Mutating a minibinder against a Nitrosopumilus output domain

The target was a Nitrosopumilus output domain-containing protein from an unclassified archaeon of the Nitrososphaerota. Its site was a mostly helical surface bordered by loops, with a mixture of aliphatic, aromatic and charged side chains.

The target sequence, possibly one domain of the protein: MVLFNDNEIRKALVTVSVEQVLHDIGTPTYEKVIHQLYQEYHCYLPDCFEHPEYLNKILKQLFGNSYLTIVDSIKNRLKDFSSQKSINDFLVSVSK

The starting binder, a helical miniprotein of 85 residues: LLERFLRGEGERMTEEELEDALSTARGLLVRARADYAHDARVAAANGGDDPDEQQILRRLREYIAMLERLIAMVEERLREKRAAQ

Predicted complex (target, then binder):
Amino acid sequence: MVLFNDNEIRKALVTVSVEQVLHDIGTPTYEKVIHQLYQEYHCYLPDCFEHPEYLNKILKQLFGNSYLTIVDSIKNRLKDFSSQKSINDFLVSVSK
Amino acid sequence: LLERFLRGEGERMTEEELEDALSTARGLLVRARADYAHDARVAAANGGDDPDEQQILRRLREYIAMLERLIAMVEERLREKRAAQ
């Protein structure tokens, strides 16, 4: 993609995957995650590529033990890209 | 399917797959714009002086710009696919 650098591509992939998983659960779930990212960390969903620990903490707070189901859905959407180091690092961190 | 386009598989995607990818990207853009509008209203209500709030708005604008470019690329590929009959 001539208009994107490699970091923008990877950031877009992570953001798309997380957004689709959250939206598939329901718009209120998406809104809660976005709200907490803003309120607690002063960031938005694409920032979770560089700060997966924020997303991990919010998912644990919102879903308790069920957060792993959400993470598994994200992993599944990103499985074809997990050989890239930065994508794998994101997946490891969000799974903690 | 948008993930496949981002991987560079756009030339191998069918018209239907590209249309699905386009729909997904447009949905993301609508949400990103709504998030920006909401965050801009909150920042204005707080006086507009908080550097952290302004950094969030700048990053959202950058993300929106990226989505707009991505949509344009998918639209161009879709036009090429339709013209190649």
């Amino acid at each position: 993609m001539v208009l994107f650098n490699d970091n923008e591509i990877r950031k877009a992939l992570v953001t798309v995957s997380v957004e689709q998983v959250l939206h598939d659960i329901g718009t209120p779930t998406y809104e809660k995650v976005i709200h907490q990212l803003y309120q607690e960390y002063h960031c938005y969903l694409p920032d979770c590529f560089e700060h997966p620990e924020y997303l991990n903490k919010i998912l644990k707070q919102l879903f308790g033990n069920s957060y792993l189901t959400i993470v598994d859905s994200i992993k599944n959407r990103l499985k074809d890209f997990s050989s890239q180091k930065s994508i794998n690092d994101f997946l490891v961190s969000v799974s903690k | 399917l948008l993930e496949r386009f981002l991987r560079g598989e756009g030339e191998r995607m069918t018209e239907e797959e590209l249309e699905d990818a386009l729909s997904t990207a447009r949905g993301l853009l609508v949400r990103a714009r709504a998030d920006y509008a909401h965050d801009a209203r909150v920042a204005a209500a707080n006086g507009g002086d908080d550097p952290d709030e302004q950094q969030i708005l700048r990053r959202l604008r950058e993300y929106i710009a990226m989505l707009e470019r991505l949509i344009a690329m998918v639209e161009e590929r879709l036009r090429e696919k339709r013209a190649a009959q």

All structures and binding outcomes here were computed, with no affinity measurements behind them.

The first round changed F to M at position 5, in the binder's first helix. The starting design had no reliable placement on the target, so F5 had no assignable partners. The change hurt predicted binding and was dropped. The variant could not be placed either, leaving the loss unexplained.

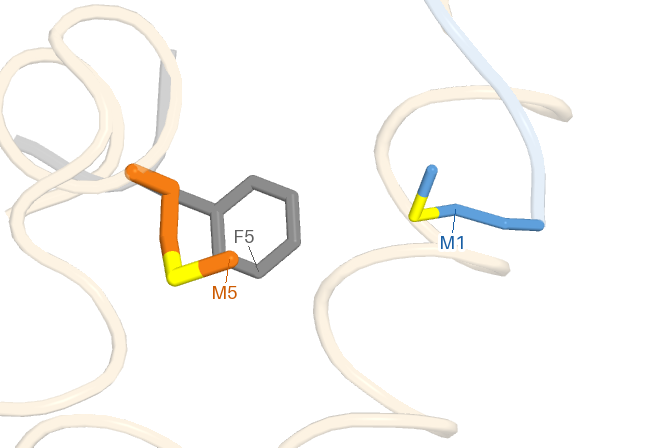
F to M at binder position 5 near target M1, with the old side chain gray, the new one orange and target residues blue. The close-ups each come from a single predicted structure, whose polar contacts are dashed; the description keeps to bonds found in a majority of the models.

Next came I to Q at position 56, in the third helix, again with no known contacts. Once glutamine was in the sequence, predicted affinity was essentially unchanged. Trading a branched hydrocarbon for an amide left the docking just as uncertain, and I56 stayed.

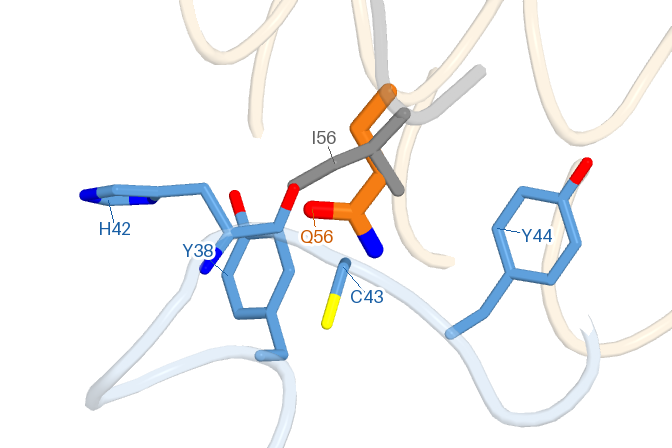
I to Q at binder position 56, with target Y38, H42, C43 and Y44.

Round three put V in place of R at position 69, farther along that helix, where the partners were likewise undefined. With valine installed, the design was modelled as an inferior binder. No dependable complex emerged to show why, and the arginine was retained.

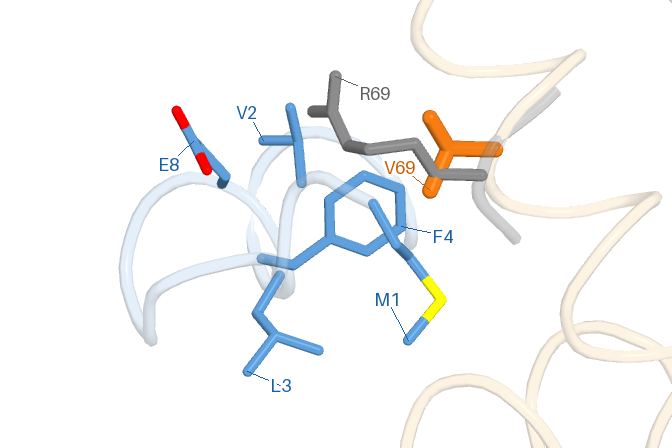
R to V at binder position 69, with target M1, F4 and E8.

Round four changed D to H at position 35, in the second helix of the still unplaced binder. This improved predicted binding, and the variant became the current lead. A well-defined complex appeared, with H35 lying against target I34 and Y44. A ring probably suited those largely nonpolar neighbors better than a carboxylate, which is costly to strip of water.

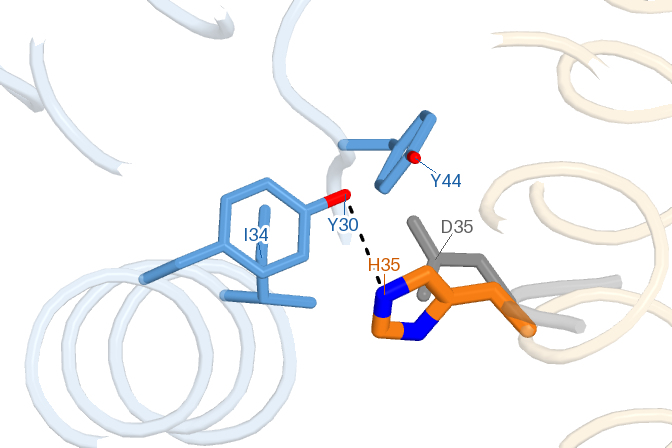
D to H at binder position 35, with target Y30, I34 and Y44.

One helical turn away, R was changed to E at position 31. The arginine had formed a salt bridge with target E19, hydrogen bonded to target H23, and rested against both H23 and Y30. The variant's predicted binding was far weaker than that of the current lead, and its placement became unreliable. Reversing the charge likely turned attraction to E19 into repulsion, so R31 stayed.

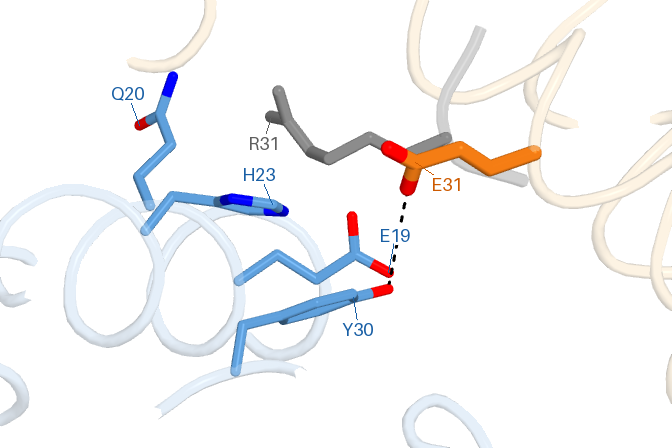
R to E at binder position 31, with target E19, Q20, H23 and Y30.

Round six tried R to M at position 59, a third-helix residue paired with target D47. The effect on computed binding was severely detrimental, and the mutation was discarded. The binder no longer docked convincingly. Methionine is long and flexible like arginine but has no charge, which suggested that the salt bridge was what mattered.

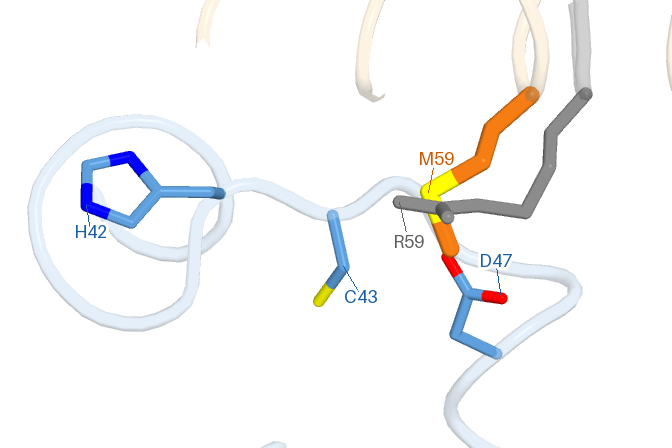
R to M at binder position 59, with target H42, C43 and D47.

Round seven combined E to R at position 3 with L to Y at position 28. In the first helix, E3 had touched target L13 and V16 and paired with R77; in the second, L28 had touched target V16 and E19. The double change badly hurt predicted binding and was rejected, with no trustworthy complex to inspect. An arginine facing target R77 was a plausible cause, but its effect could not be separated from the tyrosine's.

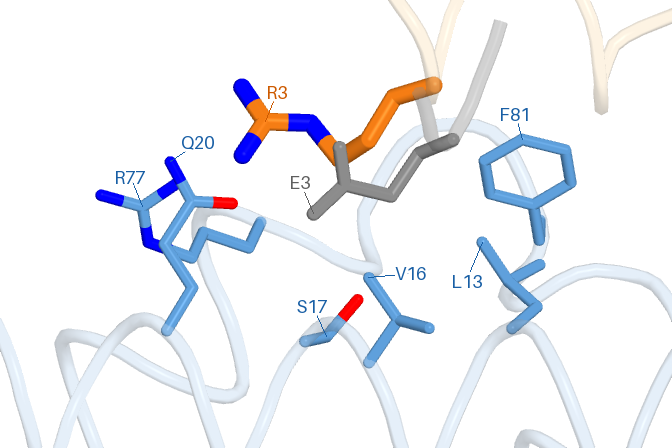
E to R at binder position 3, with target L13, V16, R77 and F81.

Then L went to F at position 28 alone, replacing the leucine that lay on target V16 and E19. With phenylalanine in the sequence, expected affinity was about the same. The ring also reached target Q20, while binder L6 met target F4 and binder Y63 hydrogen bonded to target E19. There was evidently room for an aromatic group, but the added contacts brought no clear benefit and the mutation was not kept.

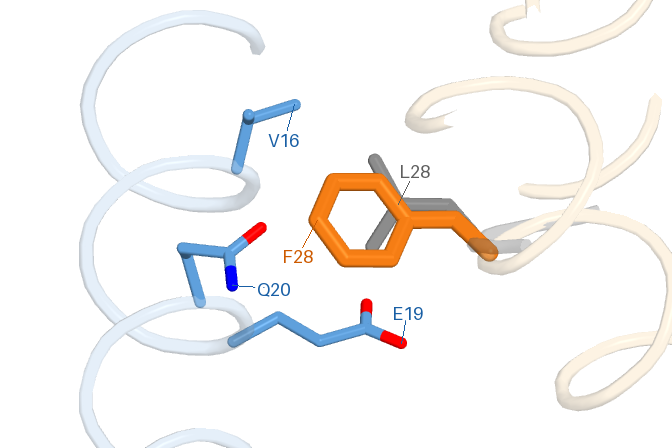
L to F at binder position 28, with target V16, E19 and Q20.

Round nine touched all three helices: L to A at position 6, D to M at position 39 and M to W at position 73. L6 had rested on target A12 and L13, D39 on target Y38, and M73 on target L3 and F4. With these installed, the design was predicted to be a far inferior binder and was set aside. It had no settled orientation. Alanine may have left a hydrophobic gap, or tryptophan may have crowded the target's N-terminus, but no single mutation could be blamed.

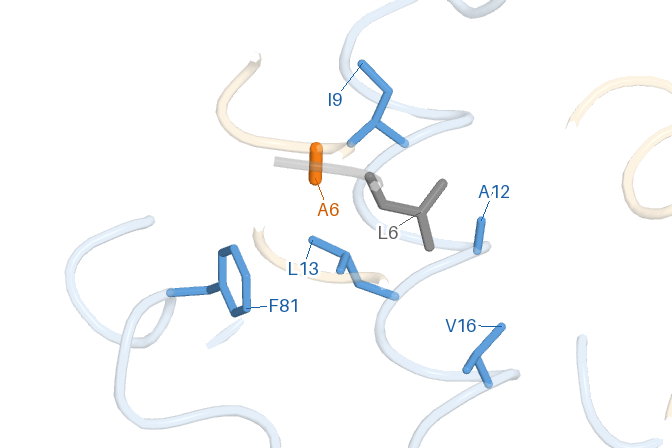
L to A at binder position 6, laid onto the earlier design's pose, with target I9, A12, L13 and V16.

Round ten changed R to F at position 69, where the arginine now lay against target F4. This worsened modelled binding, and R69 remained. The docking became uncertain, although an aromatic pair might have seemed attractive. Since valine had also lost ground, this position perhaps needed a flexible side chain with a polar tip.

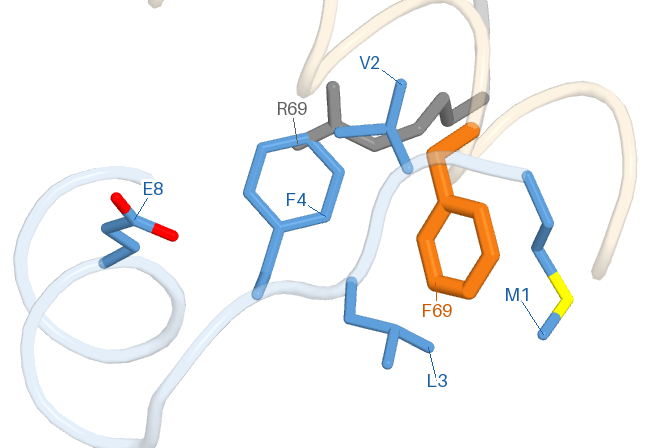
R to F at binder position 69, with target M1, F4 and E8.

The next mutation was H to Y at position 35, where histidine had been touching target I34 and Y44. The variant's predicted binding was stronger, and it took over as the current lead. Tyrosine kept both contacts and hydrogen bonded to target Y30. Binder D39 and I56 also engaged target Y44, although binder Y63 left it and binder L28 lost target V16. A longer ring with a polar end plausibly served this tyrosine-rich patch well.

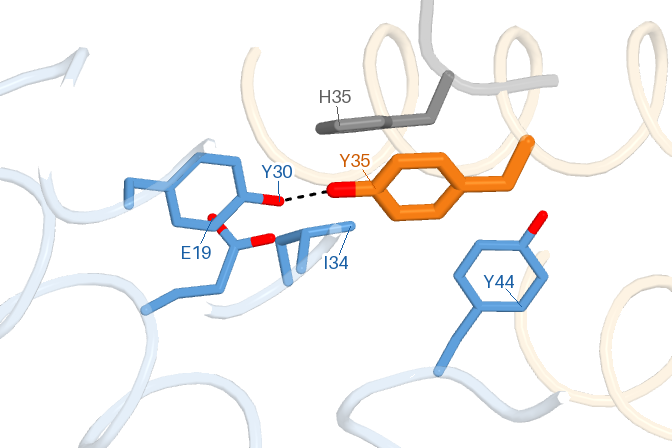
H to Y at binder position 35, with target E19, Y30, I34 and Y44.

Round twelve tried L to H at position 28, whose leucine now touched only target E19. The effect on predicted binding was roughly neutral, so leucine stayed. Histidine contacted target V16 and E19 and hydrogen bonded to the latter, while binder E3 slipped off V16. The new bond may only have repaid the cost of desolvating its partners.

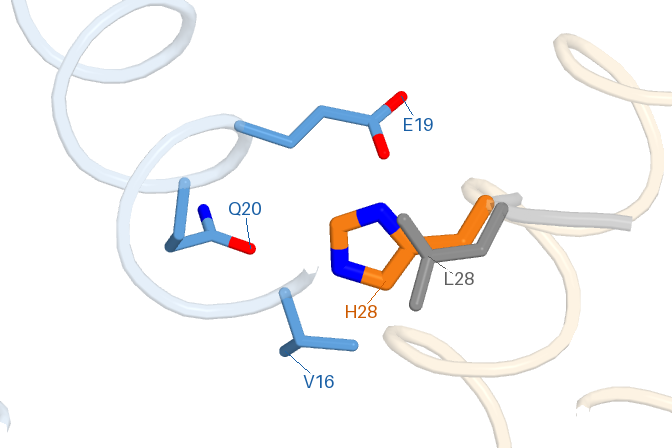
L to H at binder position 28, with target V16, E19 and Q20.

Round thirteen made three mutations: Y back to H at position 35, D to Y at position 39 and L to V at position 60. All three old residues had touched target Y44. Y35 had also engaged target Y30 and I34, and D39 had hydrogen bonded to target Y38 and Y44. The combination greatly helped predicted binding and was carried forward whole.

H35 now nestled among target Y30, E31, I34 and Y44, hydrogen bonding to E31 and Y44. Binder Y39 lay against target Y38 and Y44, and V60 kept its Y44 contact. Farther off, binder E3 gained target S17, Q20 and F81, while salt bridges from binder R7 to target D80 and binder R69 to target E8 disappeared. Because histidine alone had trailed tyrosine at 35, the gain probably depended on Y39, V60 or both, perhaps through a closer fit around the target's tyrosines.

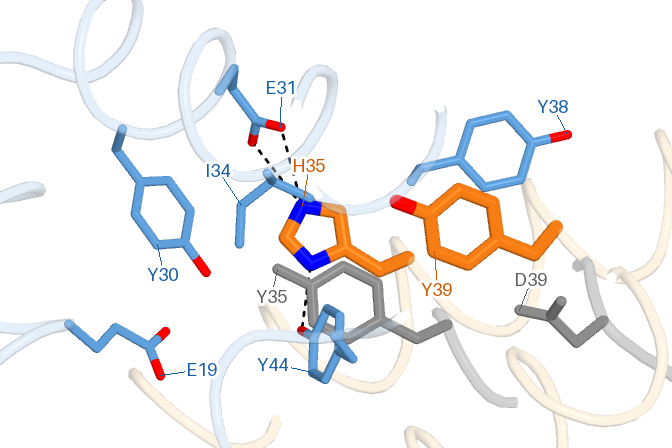
Y to H at binder position 35 and D to Y at 39, with target Y30, E31, I34, Y38 and Y44.

Round fourteen changed H to F at position 35 and V back to L at position 60, replacing the ring bonded to target E31 and Y44 and the valine beside Y44. Once both were in the sequence, predicted affinity was far lower, and neither was kept. F35 touched target I34, Y38 and Y44 but could not make histidine's hydrogen bonds. L60 still met Y44, whereas binder Y39 left it and bonded to the target's own H35. Lost polar contacts, crowding by leucine, or both could have been responsible.

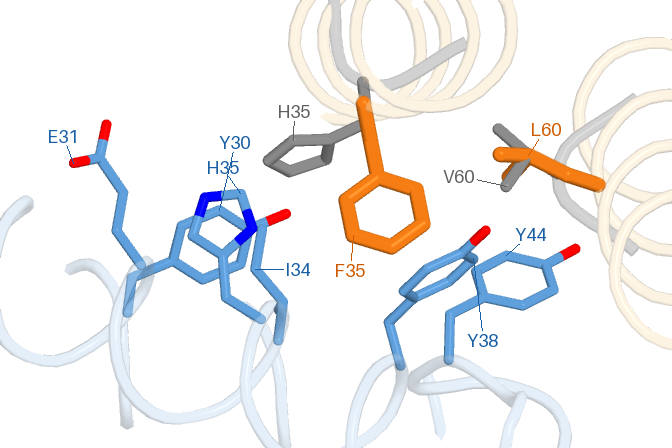
H to F at binder position 35 and V to L at 60, with target E31, I34, H35, Y38 and Y44.

Then E went to A at position 76, a third-helix residue touching target M1. With alanine installed, the design was modelled as a roughly equivalent binder and was not adopted. Alanine made no persistent contact, and binder R7 regained target D80. The contact with M1 seemed dispensable.

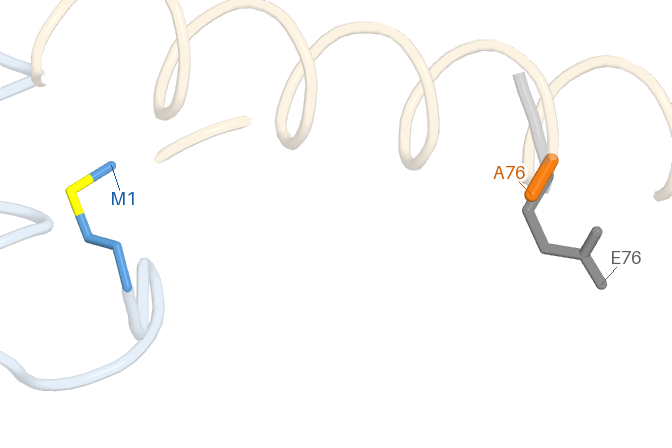
E to A at binder position 76, with target M1.

Round sixteen paired R to A at position 7 with L to H at position 28. R7 had leaned on target F81, and L28 on target V16 and E19. Together they improved predicted binding, and both entered the current lead. Alanine still reached F81, while histidine added target Q20 and a hydrogen bond to E19; binder E3 and T24 both lost Q20. Histidine had been neutral earlier, so removing the arginine may have helped, but the surrounding sequence had changed too and the credit remained uncertain.

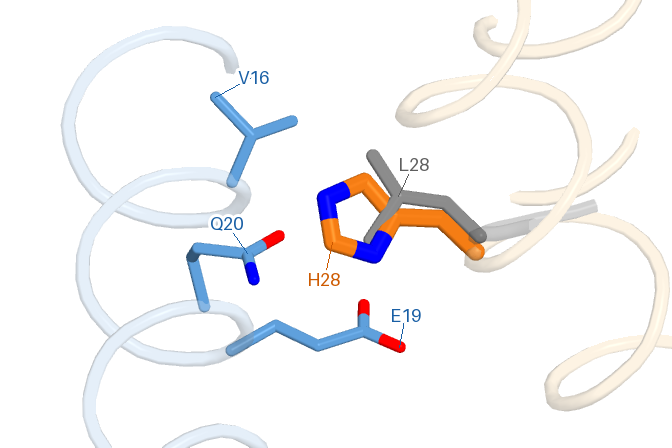
L to H at binder position 28, shown beside target V16, E19 and Q20.

Round seventeen combined E to L at position 3 with H to R at position 38. E3 had touched target L13, V16 and F81, bonded to S17 and paired with R77, whereas binder H38 had no regular partner. The variant's predicted binding was on par with the current lead, which stood. Leucine lay against target L13, V16 and R77, and R38 formed a salt bridge with target E31. Either that bridge offset a loss, or nonpolar contact was enough at position 3.

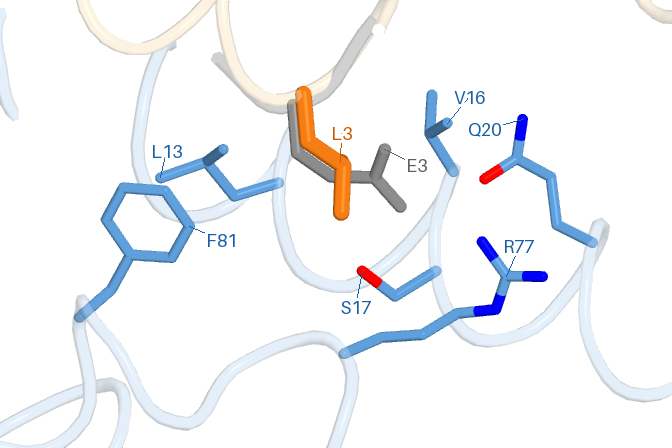
E to L at binder position 3, with target L13, V16, S17, R77 and F81.

The best design was therefore that of round sixteen, with a confidently modelled interface and far better predicted binding than the start. It carried R to A at position 7, L to H at 28, D to H at 35, D to Y at 39 and L to V at 60.

Its sequence: LLERFLAGEGERMTEEELEDALSTARGHLVRARAHYAHYARVAAANGGDDPDEQQILRRVREYIAMLERLIAMVEERLREKRAAQ

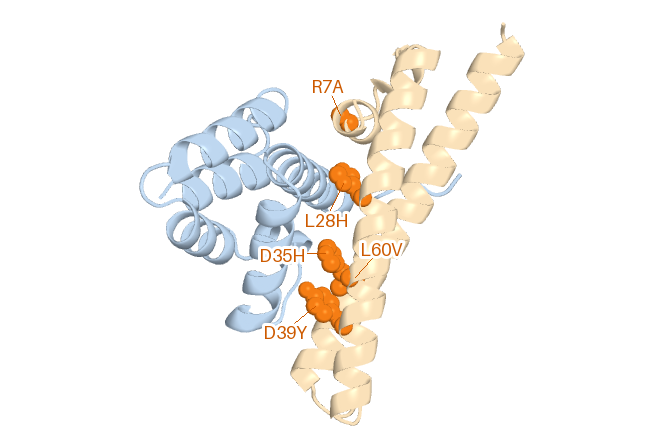
The final complex, with the target pale blue, the binder pale orange and side chains that differ from the start as orange spheres.

The predictions favored a binder that surrounded target Y44 and its neighbors Y30, I34 and Y38. That meant a ring able to hydrogen bond at binder position 35, best as histidine accompanied by Y39 and V60. They also favored arginines at 31 and 59, opposite target E19 and D47. Nonpolar contacts completed the interface: binder L2 and L6 covered target A12, L13 and V16, and binder M66, L70 and M73 gathered around target F4, though none was tested alone. Position 28 accepted leucine, phenylalanine or histidine, with histidine doing best alongside alanine at 7.

The predictions argued against aspartate at 35, an acid at 31, loss of the charge at 59 and hydrophobic replacements for R69. Arginine at 3, alanine at 6, phenylalanine at 35 and tryptophan at 73 were also suspect, but each was seen only in combination with other mutations.